The target is a polymerase nucleotidyl transferase domain-containing protein from a Candidatus Acetothermia bacterium. Its site spans helices, strands and loops, mixing hydrophobic side chains with charged ones.

Target sequence: MGTSLAERREQCAAALERALELAISRLAELPEVEKLVVFGSYQRGSRDLFTDLDLLVVIRSTEGFLERMQRLYGLLAGTGVDLDLFAYTPEEIEENMSRPFFRRILAEGEVIHEKRG

The binder is a nanobody, numbered sequentially along its chain, with binding loops CDR1, CDR2 and CDR3.

Starting sequence: QVQLVESGGGLVQAGGSLRLSCAASGFTLVPLNLAWYRQAPGKEREWVAAIRVFTGRIRYADSVKGRFTISRDNAKNTVYLQMNSLKPEDTAVYYCNVRAFDSGGLLEQYWGQGTQVTVSA

A model of the two together, with the target as the first chain:
């Protein structure tokens, strides 16, 4: 535990900003990436190990889910970025939009990158 | 159907060691996080150790750091918890927890049934 709440918040904010900047620099330049949405549970006083920063990647792809995830994590390898990636095609998101997981992301997430259509 | 089965618990004297295993059975999983939790009688379930699968990052609760080691064997689809220098306060039911993407790419959480660890003074 850090020495103060203010110091802990500052350290978390700095790590978050570095992670987001690196993720944007590596992912948003891909022509197939349509949108990046940040969401996360750490600022909500979380109850489990999923309290870290989460990044939804909306990506056009014909890859299977595992291949797609491995490729995107590979682009972040060696950067020290420590966030979870959730990579879905626009079609997958549309098909699952009513599911609580996706509804929460759409309601609470912050779009940090979006290609103009 | 994905199932998690813990094993390796038992009765051991303080200072001893045990190795817990969690075997996943069923079909293809894309794991995100592998973890061990424990629950002592009358207490809330508490986190013990975890592996973030895509990065390999490992974390431990302060109460077990330096004594416990979490690891995995991808070929056997198994997660381990090596517990050394055991203390009576480590007495608990130990649960394996996996967060993983199902075949449709949706994040799901799975719990094992638990294995009892009892550490006598």
């Amino acid at each position: 535990m850090g020495t103060s709440l203010a110091e802990r918040r500052e350290q978390c904010a700095a790590a978050l900003e570095r992670a987001l900047e690196l993720a944007i620099s590596r992912l948003a330049e891909l022509p197939e990436v349509e949108k990046l949405v940040v969401f996360g549970s750490y600022q909500r006083g979380s109850r489990d190990l999923f309290t870290d920063l989460d990044l939804l990647v909306v990506i056009r792809s014909t890859e299977g889910f595992l291949e797609r995830m491995q490729r995107l994590y590979g682009l972040l390898a060696g950067t020290g970025v420590d966030l979870d990636l959730f990579a879905y095609t626009p079609e997958e998101i549309e098909e699952n939009m009513s599911r609580p997981f996706f509804r929460r992301i759409l309601a609470e997430g912050e779009v940090i990158h979006e290609k103009r259509g | 159907q994905v199932q998690l089965v813990e094993s390796g618990g038992g009765l051991v004297q303080a200072g001893g060691s045990l190795r817990l295993s969690c075997a996943a059975s069923g079909f293809t999983l894309v794991p995100l996080n592998l973890a061990w939790y424990r629950q002592a009688p009358g207490k809330e379930r508490e986190w013990v150790a975890a592996i973030r699968v895509f990065t390999g990052r490992i974390r431990y609760a302060d109460s077990v750091k330096g004594r416990f080691t979490i690891s995995r064997d991808n070929a056997k689809n198994t997660v381990y918890l090596q517990m050394n220098s055991l203390k009576p306060e480590d007495t608990a039911v130990y649960y394996c927890n996996v967060r993983a993407f199902d075949s449709g790419g949706l994040l799901e959480q799975y719990w094992g049934q638990g294995t009892q660890v009892t550490v006598s003074a």

Every structure and binding effect here is predicted, not measured. Changes are always to the binder, and each mutant is compared with its parent, the best design so far.

Problem: If R52K and F101Y were made, would binding suffer?

Solution: Yes, predicted binding suffers. In the parent, CDR2's R52 forms salt bridges with target D52, D82 and D84, while CDR3's F101 nestles against target F65, M69 and F86. The mutant has no reliable placement, so neither change can be singled out.

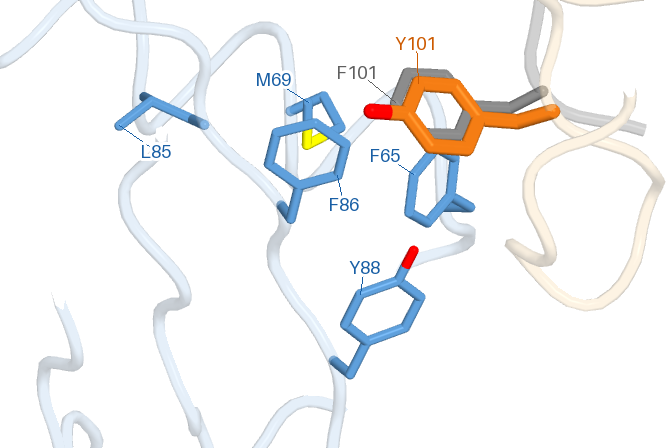
F101Y near target F65, M69 and F86, with the old side chain gray, the new one orange and target residues blue. Throughout, dashed lines are the polar contacts of just the one model drawn; the text follows the consensus of the predictions, so the two can differ.

Problem: Does R52L with R59G improve binding?

Solution: No, predicted binding is about level, and the parent stays. Both arginines give up their salt bridges, and the binder shifts, with L52 touching target F50, T51 and D82. Those bridges appear replaceable.

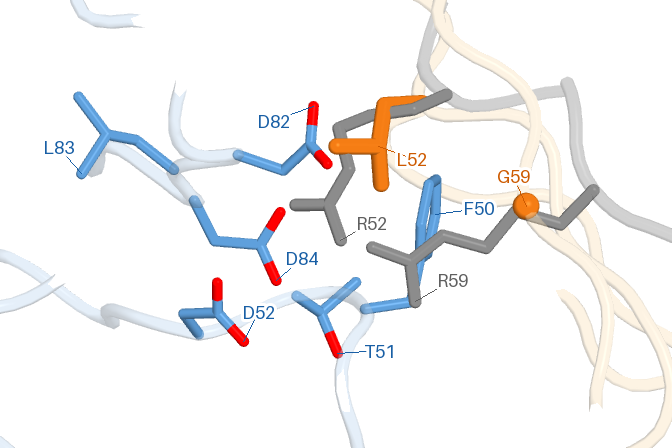
R52L and R59G near target F50, D52 and D82.

Problem: What would you expect from L32A and R99W?

Solution: Probably weaker binding. Alanine trims a CDR1 leucine that touches target D84 and F86, and tryptophan replaces a CDR3 arginine with no steady partner. The mutant's position is too uncertain to say which matters.

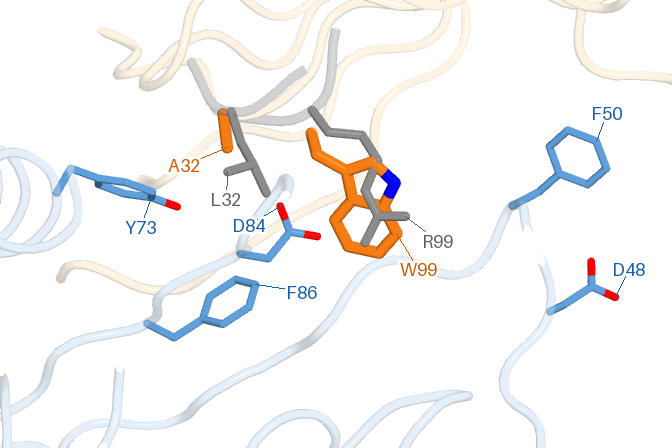
R99W and L32A near target D48, D84 and F86.

Problem: Would R52I, R57K and R99F hurt how the binder sticks?

Solution: Yes, they are predicted to hurt badly. No dependable complex emerges. Like R52, CDR2's R57 pairs with target D82 in the parent, and lysine may not reproduce its reach.

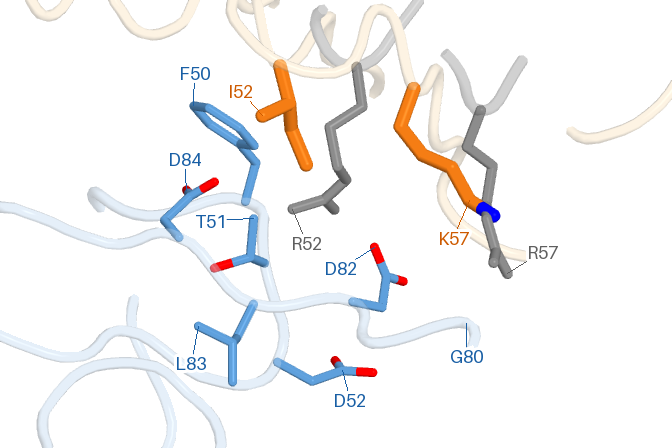
R52I and R57K near target D52, D82 and D84.

Problem: Say whether V30I, F54I and L106D raise binding.

Solution: They don't; predicted binding falls. The parent's V30 touches target L66, its F54 meets target M69 and Y73, and its L106 meets target R99 and F102. All of this packing is altered at once, and the model cannot settle on a pose.

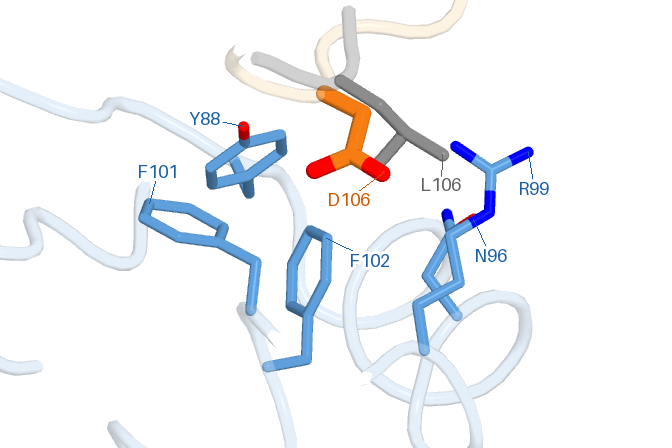
L106D near target R99, F101 and F102.

Problem: If F54M and R99K were made, would binding suffer?

Solution: Yes, in the prediction. M54 touches target Q70 and Y73 but loses target M69. The binder's K99 gains a salt bridge to target D84, and its L32 reaches target Y73, yet these apparently cannot replace the ring at 54.

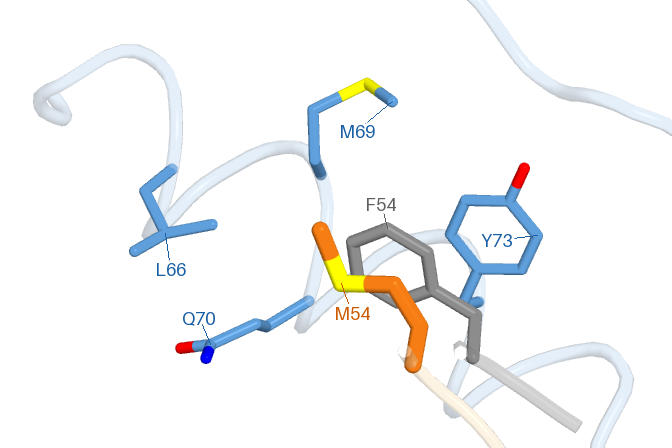
F54M near target M69, Q70 and Y73.

Problem: Is R52Y with F54G and R57Y an improvement?

Solution: No, a large predicted regression. CDR2 loses the arginines facing the target's aspartates and the ring against its helix, and no trustworthy pose remains.

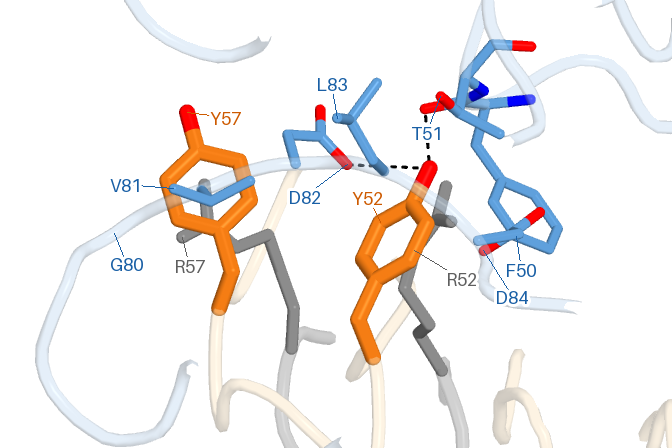
R52Y and R57Y near target F50, D82 and D84.

Problem: What would you expect from R52H and R59I?

Solution: Probably stronger binding, so this becomes the parent. Salt bridges give way to a hydrogen bond from H52 to target D84 and packing against target F50 and Y73. I59 covers target L49 and F50, and binder A50 and R57 also gather around target F50. Burying this hydrophobic loop plausibly outweighs the lost charges.

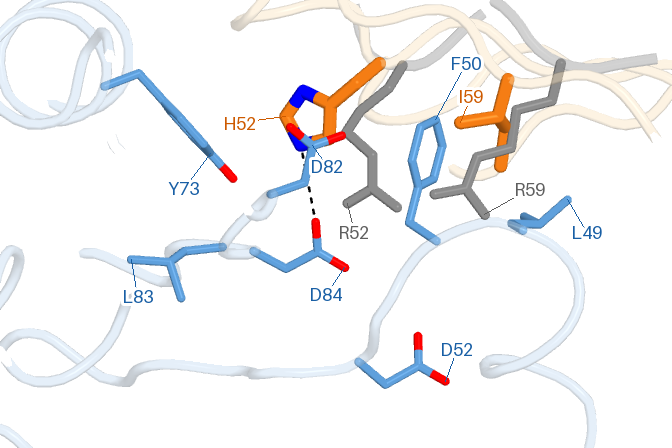
R52H and R59I near target L49, F50, Y73 and D84.

Problem: Would A35M, T55S and G104A hurt binding?

Solution: Yes, they are predicted to. M35 makes fuller contact with target L49, but S55 loses threonine's contact with target Y73, perhaps for want of a methyl group. A104 no longer grazes target N96.

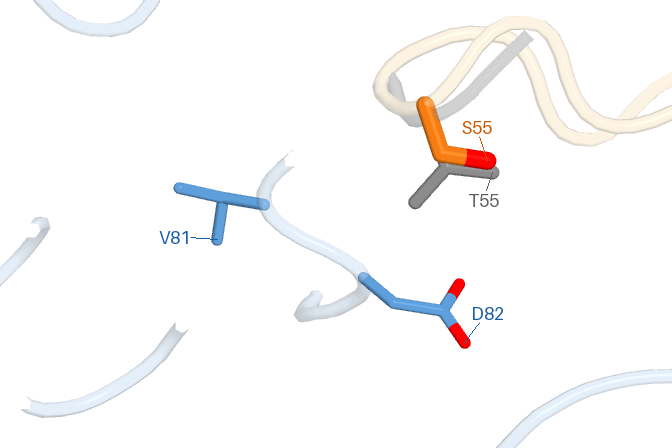
T55S near target V81 and D82, with the old binder laid onto the new pose.

Problem: Say whether A50F and R57F raise binding.

Solution: They don't; predicted binding drops sharply, with no reliable placement. Both parent residues already touch target F50, so added rings may crowd it. Phenylalanine also cannot keep R57's salt bridge to target D82.

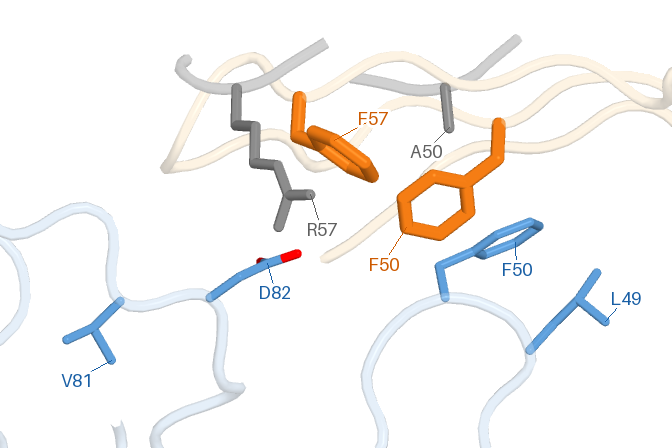
R57F and A50F near target L49, F50 and D82.

Problem: If T55E and I59G were made, would binding suffer?

Solution: Yes, modelled binding suffers. E55 brings a negative charge close to target D82, which likely repels it, and G59 abandons target L49 and F50.

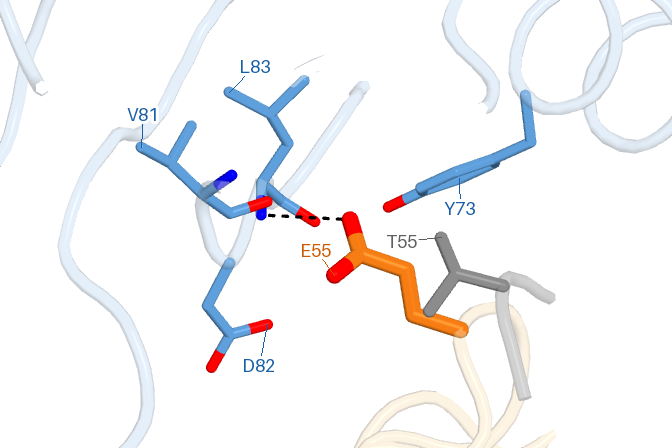
T55E near target Y73 and D82.

Problem: Is N33R with F101Y and L106W an improvement?

Solution: No, a steep predicted decline, with the pose unresolved. The parent's N33 touches target F50, and its F101 and L106 also sit against the target. Every replacement is larger, so crowding is possible.

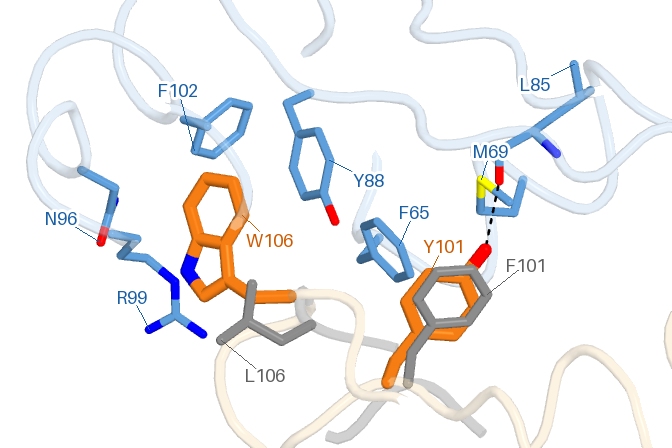
L106W and F101Y near target F65, M69, R99 and F102.

Problem: What would you expect from F54M and R57Y?

Solution: Probably much weaker binding. The parent's F54 now spans target L66, M69, Q70 and Y73, and R57 still pairs with target D82. Removing both ring and charge leaves no credible complex.

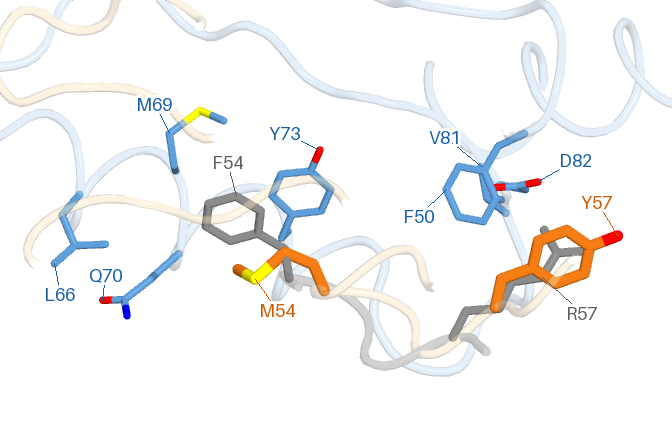
F54M and R57Y near target M69, Y73 and D82.

Problem: Would T55Y and Q109S hurt binding?

Solution: No, they should help, and both carry forward. Y55 keeps contact with target Y73 and adds a hydrogen bond to the backbone of target L83. Position 109 has no steady contact before or after, so tyrosine is the likelier contributor.

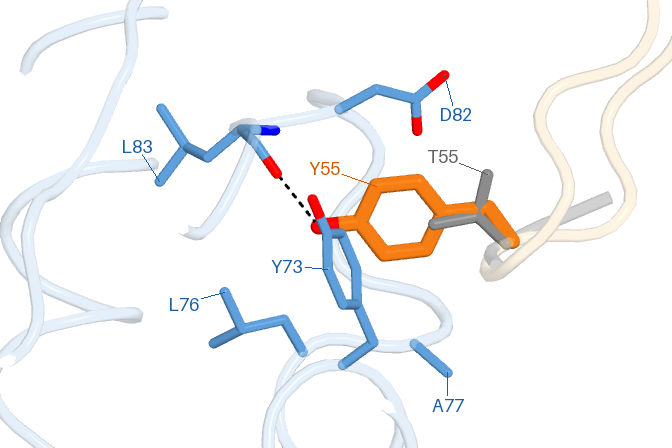
T55Y near target Y73 and L83.

Problem: Say whether H52Q and F101L raise binding.

Solution: They don't; computed binding falls. Q52 keeps the hydrogen bond to target D84 but loses target Y73, and the binder's L101 loses target M69. New contacts elsewhere seem not to compensate for the missing rings.

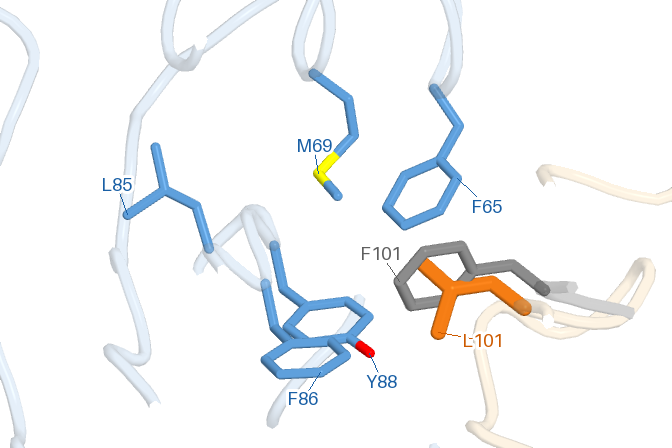
F101L near target F65, M69 and F86.

Problem: If A35V, F54L and Y55Q were made, would binding suffer?

Solution: Yes, heavily, in the prediction. V35 meets target L49 and Q55 keeps tyrosine's partners, but L54 loses target L66 and Q70. Reduced aromatic surface may matter, though the contacts hardly explain so large a drop.

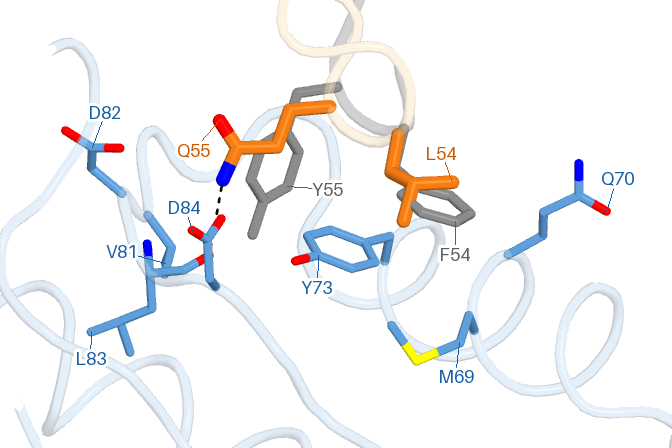
Y55Q and F54L near target M69, Q70, Y73 and L83.

Problem: Is V30I with L106E and L107F an improvement?

Solution: Yes, a predicted improvement, and the new parent. I30 retains target F65 and L66. E106 still lies along target R99, whose charge should suit it, and adds a hydrogen bond to the backbone of target F101. F107 reaches target F101 as well as F86, and the backbone of binder G104 now bonds to target N96. The credit cannot be divided.

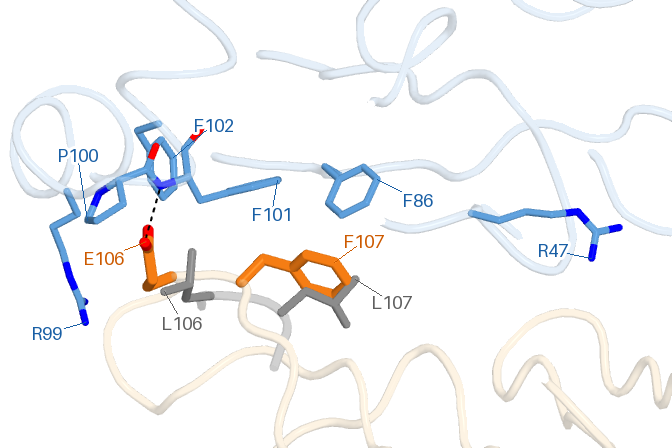
L106E and L107F near target F86, R99 and F101.

Problem: What would you expect from I58L and G104S?

Solution: Probably weaker binding. Neither residue at 58 has a steady target contact. S104 trades glycine's backbone hydrogen bond to target N96 for a bond to target R99. The binder shifts, and its N33, W47 and A50 lose contacts on the target's L49–F50 loop.

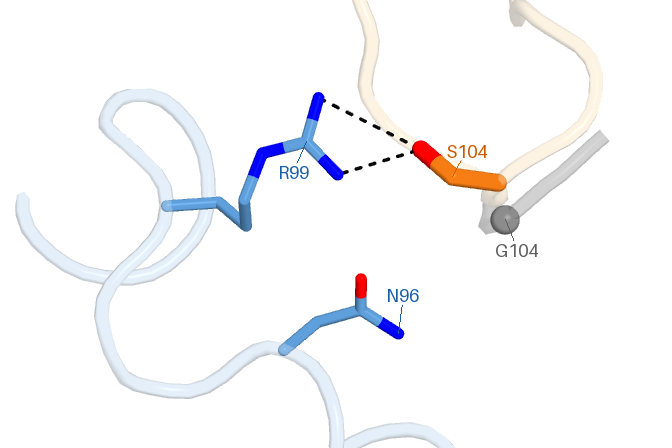
G104S near target N96 and R99.

The best design carries V30I, R52H, T55Y, R59I, L106E, L107F and Q109S. Its predicted binding is far better than the start's, and its interface is modelled with confidence.

Final sequence: QVQLVESGGGLVQAGGSLRLSCAASGFTLIPLNLAWYRQAPGKEREWVAAIHVFYGRIIYADSVKGRFTISRDNAKNTVYLQMNSLKPEDTAVYYCNVRAFDSGGEFESYWGQGTQVTVSA

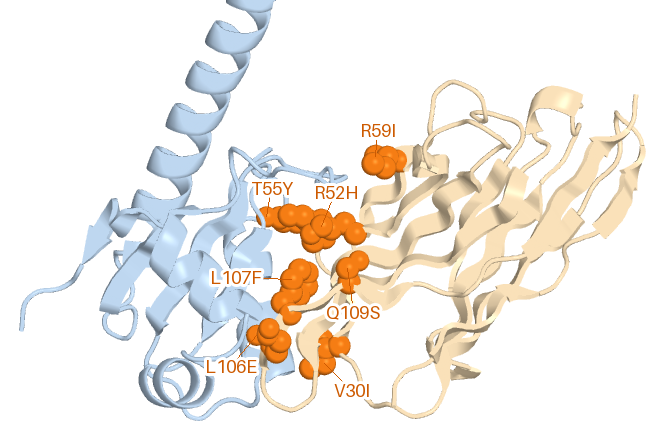
The final complex, target pale blue and binder pale orange, with side chains that differ from the start as orange spheres.

For this target, the predictions favor broad hydrophobic cover with well-placed polar contacts. Target L49 and F50 suit the binder's small A50 and nonpolar I59, backed by framework Y37 and W47. The helix bearing target F65, M69 and Y73 suits rings at binder 54, 55 and 101, with an aliphatic side chain at 30. Histidine at binder 52 combines packing with a hydrogen bond to target D84, while arginine at 57 pairs with target D82. In CDR3, the models favor glutamate at 106, phenylalanine at 107, and glycines at 104 and 105, whose backbones bond to target N96 and Y88.

They disfavor replacing binder F54, R57, F101 or G104, or placing an acid at 55 beside target D82. Each of those changes came with others, so the warnings are inferences.